The target is a DUF4411 family protein from Lactococcus: MTKYLLDSNALIDAYDKLYPIGVFGSVWEWLITSKKFFITKQVYEELMAYDGDLKIWIQGHFEKNELIDEFIAVQEYALVADFLTSSGYWSEAGSGLWLNTSKTDPWLIAYGMHDSDCVIVTHENSSNPNPNSNSNSRKEPKIPFVASKNNVQVQHLWEVFSNENAVF

The starting binder is an antibody Fv: VH: QVQLVQSGAEVKKPGASVKVSCRASGYTFTDYLIHWVRQAPGQGLEWMGWSLPEHDITNYTQKFQGRVTLTTDTSINTAYMELSRLRPDDTAVYYCARTDVLSPFVSELDPWGQGTLVTVSS VL: QSVLTQPPSASGSPGQSVTISCTGTSNDVGLLMFVSWYQHHPGKAPKLMIYEVSKRASGVPDRFSGSKSGNTASLTVSGLQAEDEADYYCNSFPFFKKMVFGGGTKLTVL

Modelled complex:
Amino acid sequence: MTKYLLDSNALIDAYDKLYPIGVFGSVWEWLITSKKFFITKQVYEELMAYDGDLKIWIQGHFEKNELIDEFIAVQEYALVADFLTSSGYWSEAGSGLWLNTSKTDPWLIAYGMHDSDCVIVTHENSSNPNPNSNSNSRKEPKIPFVASKNNVQVQHLWEVFSNENAVF
Amino acid sequence: QVQLVQSGAEVKKPGASVKVSCRASGYTFTDYLIHWVRQAPGQGLEWMGWSLPEHDITNYTQKFQGRVTLTTDTSINTAYMELSRLRPDDTAVYYCARTDVLSPFVSELDPWGQGTLVTVSS
Amino acid sequence: QSVLTQPPSASGSPGQSVTISCTGTSNDVGLLMFVSWYQHHPGKAPKLMIYEVSKRASGVPDRFSGSKSGNTASLTVSGLQAEDEADYYCNSFPFFKKMVFGGGTKLTVL
């Protein structure tokens, strides 16, 4: 059974911009009642630092004992770190943007490697790094590219709605 | 207060095994890695391994060649280090110490247990 | 095999400053290495002094400071006092792999 692992930017985008709850309450009801959506402990903490009604909504609908414990995937995290540092796609400074104490993204990918039922839900733009370019895609890892190289599925939230035949 | 309290000193003969306990209190035991570090007389600190209490995941240095077993019992918030086929050069003070599981670069160990002297002699 | 290299000894007179180095390999943890420092008095457990290169642990006096340049971390103890005489260790823990300790530096206060 597919488990959708939400990143922070997908939730913030959806709540603040794409599906404001005052107009799209049925979207948010579907997310909760489907029982297919999860967040990690670190994504939860990132959302608790966010000022606004999303923080309150998350607290009311995700109990701490229901959060994904991404720490089970520490061995997969080490593989992600090796890929980021040894593949040649990013500079040392670029891989460092992900390999730090506050970044949730490598943990999402590590957990997706650990649990084959998992699909990451993100609104990050897909960018393929070009080693001959000074573009931001070479300097910063992005979830879609790193996930694809580690056999982890990624979907935009609208793709999830389509694939699940969601009705609002 | 956050504490790690270790079992008492042990005297063993070569070839025996020792199992040192490390009881945690004052924090959520399953949220943190437990590391094991030893210091032989006249030597520096030597990292032995870590265990992740909730998931029974461990990593350890190859020096011990399968002689070390790291376990946890989450029902009593206790970590264990068992070292088998003891040699005289395993004589050391053995420490447990905690680090934050959610911080992948966290090298800080705080708190430390008080240490357990294991003496291996004929 | 990752190694952290410290000088085996350091010394200074009361009130002076001393700096202890901790040098590693740049390929594993150059810019990304998070180094902690421990003070170890005989008969006691090691005590965390500095974490994340330069942050002081709770209760540690501000005369202890940490820094990093290139592949070398440094612990500086200013205003040396007699109780600062101890062994000092650095460590690093890259990516949940294996933790590495430096060999230790015996600091003598003259």
């Amino acid at each position: 059974m597919t488990k959708y692992l939400l990143d922070s930017n997908a939730l913030i985008d959806a709540y603040d911009k794409l599906y404001p709850i005052g107009v799209f309450g049925s979207v948010w009801e579907w997310l909760i009642t489907s029982k297919k959506f999860f967040i990690t402990k670190q994504v939860y903490e990132e959302l608790m630092a966010y000022d606004g009604d999303l923080k309150i909504w998350i607290q009311g609908h995700f109990e701490k004992n229901e959060l994904i414990d991404e720490f089970i995937a520490v061995q997969e995290y080490a593989l992600v770190a090796d890929f980021l540092t040894s593949s040649g796609y990013w500079s040392e400074a670029g891989s460092g943007l992900w390999l730090n104490t506050s970044k949730t993204d490598p943990w999402l990918i590590a957990y997706g490697m650990h649990d084959s039922d998992c699909v990451i839900v993100t609104h990050e733009n897909s960018s393929n790094p070009n080693p001959n370019s000074n573009s931001n895609s070479r300097k910063e890892p992005k979830i879609p590219f790193v996930a694809s190289k580690n056999n982890v599925q990624v979907q935009h939230l609208w793709e999830v709605f389509s694939n699940e035949n969601a009705v609002f | 207060q956050v504490q790690l309290v270790q079992s008492g000193a042990e005297v063993k003969k070569p070839g025996a095994s020792v199992k040192v306990s490390c009881r945690a209190s004052g924090y959520t035991f399953t949220d943190y890695l437990i590391h094991w570090v030893r210091q032989a007389p006249g030597q520096g600190l030597e990292w032995m391994g870590w265990s992740l209490p909730e998931h029974d995941i461990t990593n350890y240095t190859q020096k011990f060649q399968g002689r070390v077993t790291l376990t946890t019992d989450t029902s009593i918030n206790t970590a264990y280090m068992e070292l088998s086929r003891l040699r005289p050069d395993d004589t050391a003070v053995y420490y447990c110490a905690r680090t934050d599981v959610l911080s992948p670069f966290v090298s800080e160990l705080d708190p430390w247990g008080q240490g357990t002297l294991v003496t291996v002699s004929s | 095999q990752s190694v952290l290299t410290q000088p085996p000894s350091a010394s200074g007179s009361p009130g002076q400053s001393v700096t202890i180095s901790c040098t590693g390999t740049s390929n594993d943890v150059g810019l990304l290495m998070f180094v902690s420092w421990y003070q170890h008095h005989p008969g006691k457990a090691p005590k965390l002094m500095i974490y994340e290169v330069s942050k002081r642990a709770s209760g540690v006096p501000d005369r202890f400071s940490g820094s990093k340049s290139g592949n070398t971390a440094s612990l500086t103890v200013s205003g040396l006092q007699a109780e600062d005489e101890a062994d000092y260790y650095c460590n690093s823990f890259p990516f949940f792999k294996k933790m590495v300790f430096g060999g230790g530096t015996k600091l003598t206060v003259l």

The site is largely helical. Target Phe71, Ile72, Val74, Tyr77, Leu99 and Trp107 offer greasy surface, interspersed with acidic residues such as Asp69 and Asp82. Binder residues are marked HC (heavy chain) or LC (light chain) and numbered sequentially along each chain; unmarked residues belong to the target. Every structure, gain and loss described here is computed, not measured.

In the first round, with LC Leu31→Asn + LC Phe95→Ile, the complex is likely looser than with the starting design. LC Phe95 lies against Ala81 and Leu99, while LC Leu31 has no steady contact. The variant cannot be placed reliably, so the cause stays open.

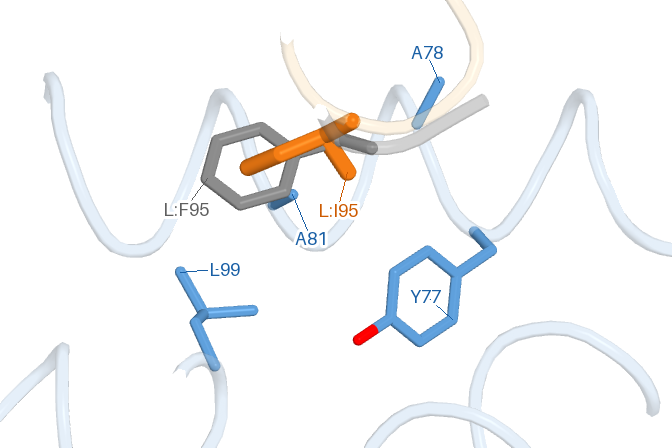
LC Phe95→Ile near Tyr77, Ala78, Ala81 and Leu99, with the old side chain gray, the new one orange and target residues blue. In every panel, a dashed line is a polar contact in that particular model; a bond that most other predictions lack is treated as absent in the text.

Introduced into the starting binder, LC Leu32→Asp + LC Glu52→Asp gives a predicted affinity that is compromised. LC Leu32 makes no lasting contact and LC Glu52 only grazes Thr101. The new binding mode is uncertain, and the old contacts do not explain the loss.

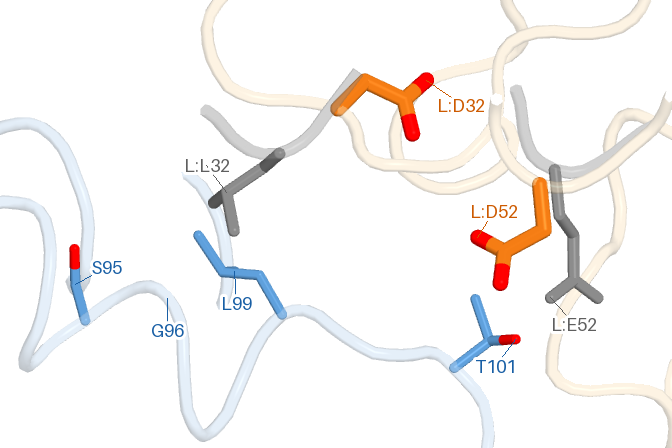
LC Leu32→Asp + LC Glu52→Asp near Ser95, Gly96, Leu99 and Thr101.

Following HC Glu54→Asn + HC Pro104→Phe + LC Phe95→Gly, the binder is expected to bind much more tightly, and becomes the best design so far. Neutral HC Asn54 removes a negative charge beside Asp69, plausibly relieving repulsion. HC Phe104 rests on Val74, whereas the proline met Tyr77 and Trp107, and LC Gly95 gives up the contacts with Ala81 and Leu99. HC Val101 takes over Trp107 from LC Phe96, LC Met33 reaches Ser95, and the salt bridge from LC Lys97 to Asp82 disappears. No single mutation can be credited.

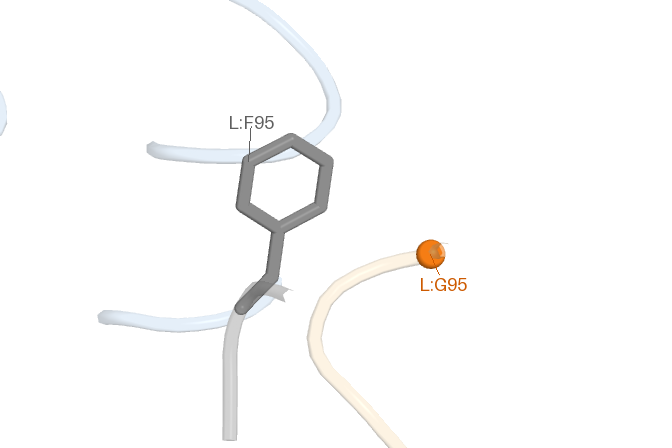
LC Phe95→Gly, with the old binder laid onto the new pose and no target residue close enough to draw.

If HC Leu102→Gln is introduced, the predicted verdict is essentially no change, and leucine stays. Glutamine keeps the packing on Gln42 and Phe71 and adds hydrogen bonds to Gln42 and Ser102. These may only repay the cost of stripping water from its amide.

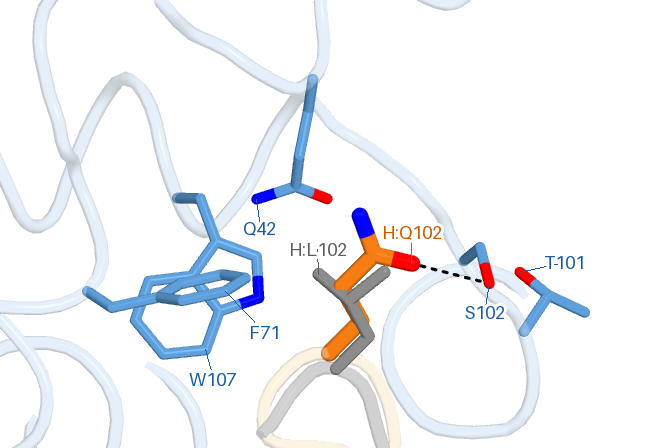
HC Leu102→Gln near Gln42, Phe71, Thr101, Ser102 and Trp107.

With HC His55→Leu, the complex is likely far looser than with the best design so far. The histidine hydrogen-bonds to Asp69 and packs against it, Phe71 and Ile72. Leucine keeps the two hydrophobic neighbors but has nothing to offer a carboxylate, which suggests that the polar contact matters.

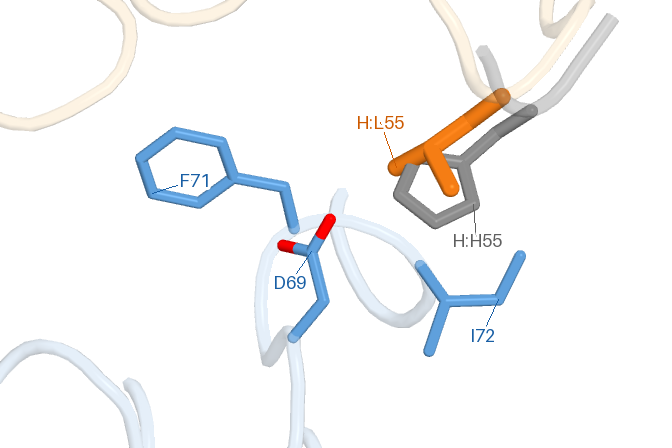
HC His55→Leu near Asp69, Phe71 and Ile72.

LC Phe34→Asn gives a modelled affinity that is severely compromised. The phenyl ring leans on Leu99, and a small amide is probably a poor substitute against that hydrocarbon, although no dependable pose shows what asparagine does.

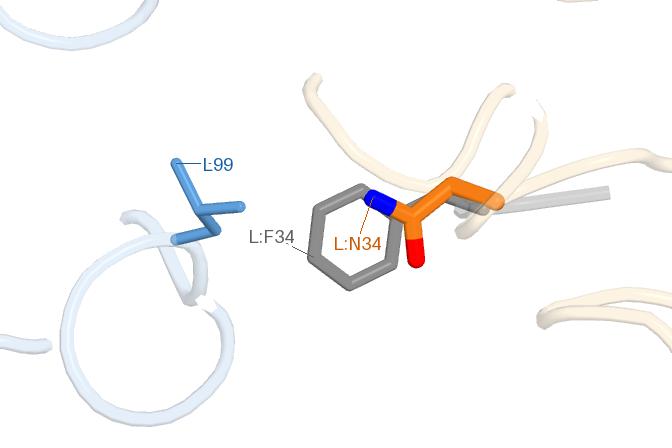
LC Phe34→Asn beside Leu99.

After HC His55→Ser + HC Ile57→Val, the binder is predicted to hold the target much less tightly. The variant finds no clear placement. Serine may be too short to reach Asp69, and valine offers less surface than the isoleucine covering Ile72 and Val74; either could contribute.

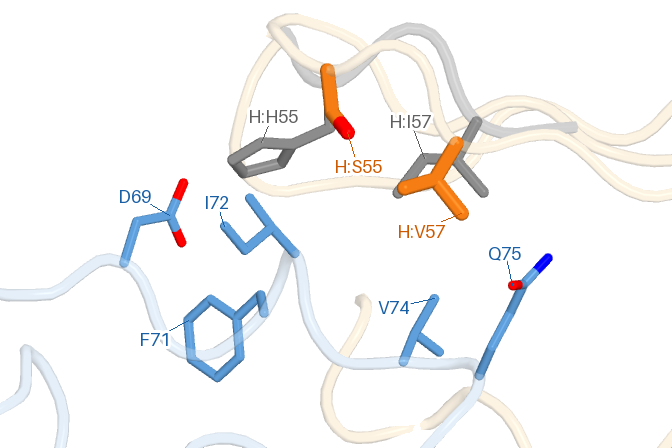
HC His55→Ser + HC Ile57→Val near Asp69, Phe71, Ile72, Val74 and Gln75.

For HC Leu52→Ala + HC Phe105→Asp + LC Phe96→Met, the computed verdict is strong impairment. HC Leu52 covers Phe71 and Val74, HC Phe105 now covers Ala78 and Ala81, and LC Phe96 only brushes Ala78. Trimming one hydrophobic contact and putting a charge at another are plausible causes, but the new geometry is unresolved.

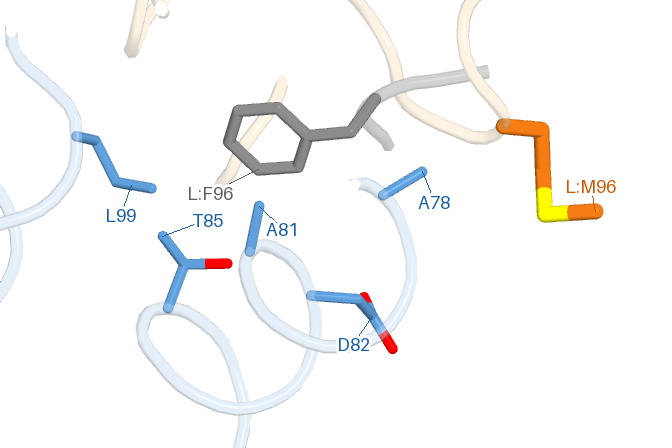
LC Phe96→Met near Ala78, Ala81, Asp82, Thr85 and Leu99, with the variant laid onto the earlier pose.

The complex bearing HC Leu102→Arg + HC Phe104→Pro + LC Met33→Pro is likely far looser, and its arrangement is uncertain. Besides changing the residue against Gln42 and Phe71, this removes the ring on Val74 and the methionine spanning Thr85, Glu92, Ser95 and Leu99. Prolines also constrain the backbone and may reshape the loops.

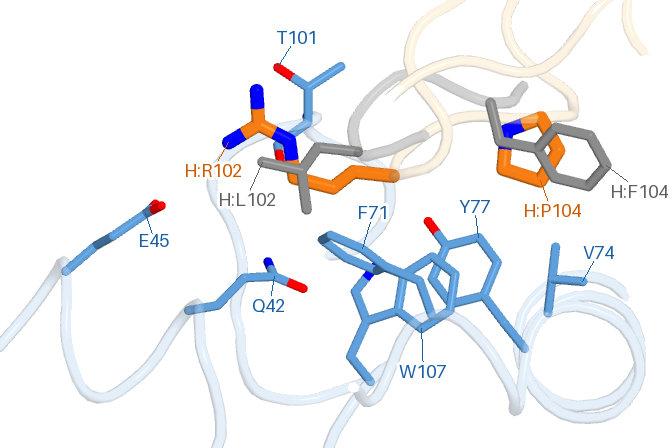
HC Leu102→Arg + HC Phe104→Pro near Gln42, Glu45, Phe71, Val74, Tyr77, Thr101 and Trp107.

Introduced alone, HC Leu102→Arg gives an improved predicted affinity and is carried forward. Arginine preserves the packing on Gln42 and Phe71 and forms a salt bridge with Glu45, a charge pairing open to neither leucine nor glutamine. The previous round's loss therefore probably involves one or both prolines.

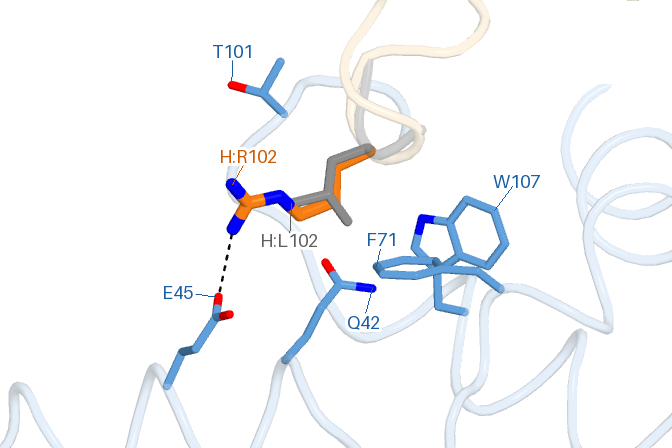
HC Leu102→Arg near Gln42, Glu45, Phe71, Thr101 and Trp107.

Following HC Val106→Lys + LC Phe96→Gly, the binder is expected to bind more tightly, and both mutations are kept. Where valine skims Leu99 and Asn100, lysine hydrogen-bonds to the Leu99 backbone. LC Phe96 has no steady contact left to lose, and glycine just grazes Ala78. HC Ile57 also gains Gln75, and the HC Arg102 backbone bonds to Tyr77. The two mutations' shares cannot be separated.

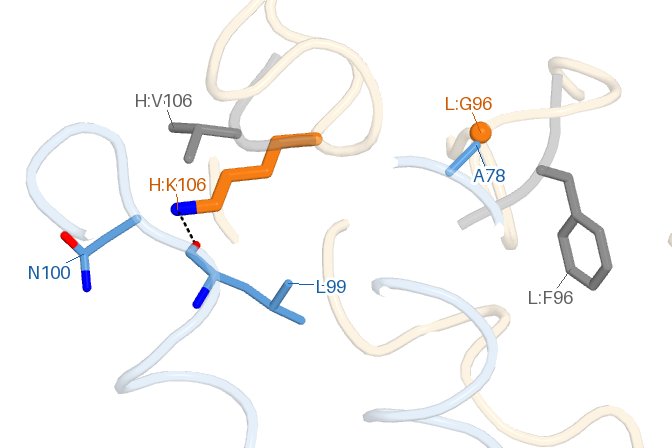
HC Val106→Lys + LC Phe96→Gly near Ala78, Leu99 and Asn100.

With HC Arg102→Leu + LC Gly95→Asp, the predicted verdict is a large impairment. The pose shifts: leucine lies on Tyr77 and Leu99 instead of Gln42, Phe71 and Thr101, while HC His55 loses Ile72 and HC Ile57 loses Val74 and Gln75. The aspartate ends up just touching Gln75. Since the glycine sits near Asp82, repulsion may add to the cost of losing arginine.

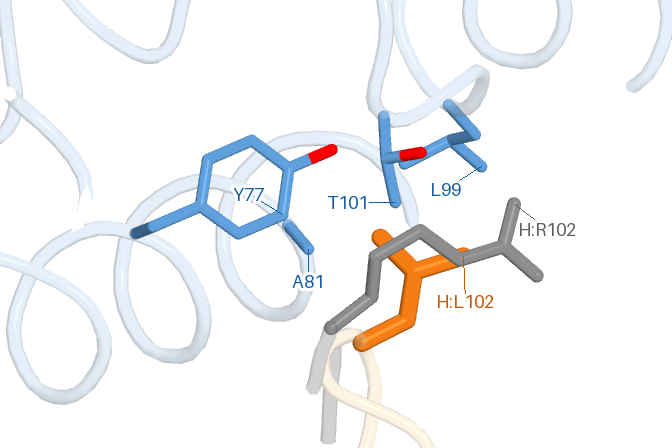
HC Arg102→Leu near Tyr77, Ala81, Leu99 and Thr101, with the old binder laid onto the new pose.

With HC Arg102→Thr + LC Phe34→Ile, the complex is likely much looser. Threonine retains Phe71 and the backbone bond to Tyr77 but not Gln42 or Thr101, and isoleucine fails to hold Leu99. Both replacements seem to lack reach; the second echoes the earlier asparagine at LC 34.

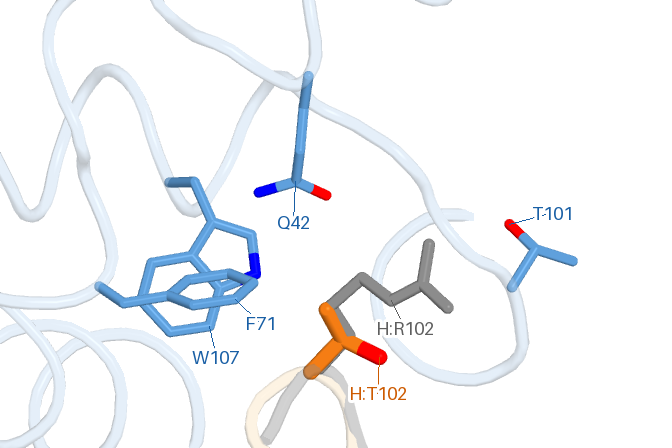
HC Arg102→Thr near Gln42, Phe71, Thr101 and Trp107.

HC Phe105→Val + LC Lys97→Gly gives an improved modelled affinity and becomes the best design so far. Valine keeps Tyr77 and Ala81 while releasing Leu99; glycine brushes Ala78 where lysine brushed Leu79. New hydrogen bonds join the HC Arg102 backbone to Trp107 and HC Ser103 to Thr101, although HC Lys106 loses its bond to Leu99. Together, the smaller residues may let the HC loop seat better.

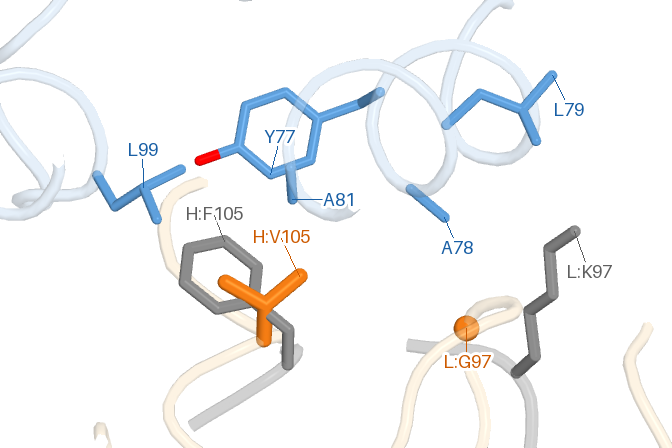
HC Phe105→Val + LC Lys97→Gly near Tyr77, Ala78, Leu79, Ala81 and Leu99.

After HC Lys106→Tyr + LC Gly95→Asn, the binder is predicted to bind less tightly. Tyrosine packs on Leu99 and Asn100 and hydrogen-bonds to their backbone, where lysine makes only glancing contact; asparagine, like glycine, grazes Asp82. HC Arg102 regains the Glu45 salt bridge, but its backbone bonds to Tyr77 and Trp107 vanish, as does the bond from HC Ser103 to Thr101. Local gains apparently come at the expense of the rest of the loop.

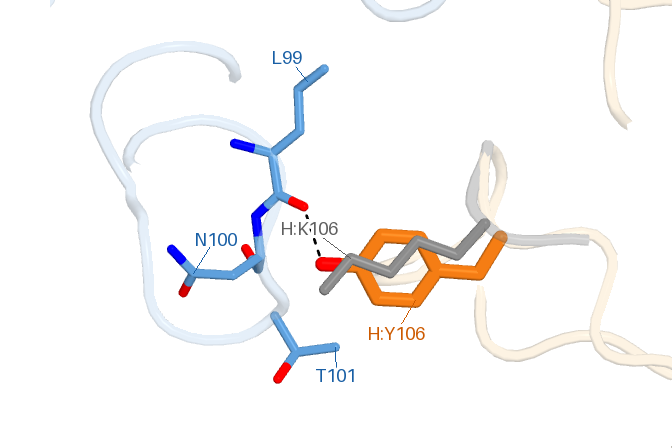
HC Lys106→Tyr near Leu99, Asn100 and Thr101.

The best design overall thus carries HC Asn54, Arg102, Phe104, Val105 and Lys106 with LC Gly95, Gly96 and Gly97. Its interface is confidently modelled, and it is predicted to bind far better than the start: VH: QVQLVQSGAEVKKPGASVKVSCRASGYTFTDYLIHWVRQAPGQGLEWMGWSLPNHDITNYTQKFQGRVTLTTDTSINTAYMELSRLRPDDTAVYYCARTDVRSFVKSELDPWGQGTLVTVSS VL: QSVLTQPPSASGSPGQSVTISCTGTSNDVGLLMFVSWYQHHPGKAPKLMIYEVSKRASGVPDRFSGSKSGNTASLTVSGLQAEDEADYYCNSFPGGGKMVFGGGTKLTVL

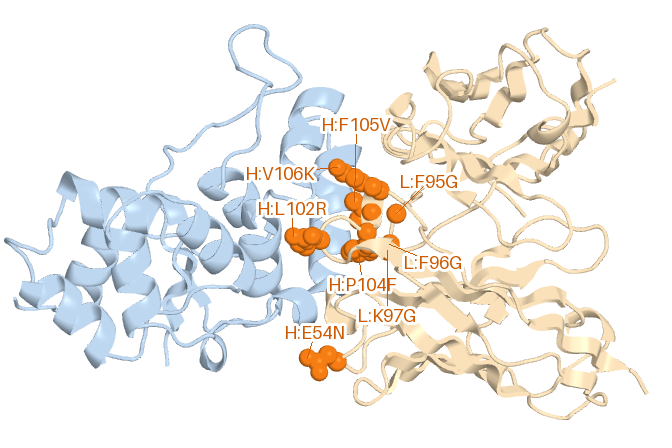
The whole final complex, with the target pale blue, the binder pale orange and side chains that differ from the start as orange spheres.

For this target, the predictions favor hydrophobic cover of Phe71, Ile72, Val74, Tyr77 and Ala81, supplied by HC Trp50, Leu52, Ile57, Val101, Phe104 and Val105. Single mutations most clearly support histidine at HC 55 to pair with Asp69, an aromatic ring at LC 34 against Leu99, and long, positive arginine at HC 102, although its Glu45 salt bridge is absent from the final model. That interface also uses HC Ser103 against Thr101, LC Met33 across Thr85, Glu92 and Ser95, a salt bridge from LC Lys68 to Glu92, and a backbone bond from LC Gly96 to Asp82. On the weaker evidence of combined mutations, the predictions favor a neutral residue at HC 54 and glycines at LC 95 to 97. They disfavor acids near Asp69 or Asp82, prolines replacing contact residues, and added contacts that cost the hydrogen bonds of HC 102 and 103.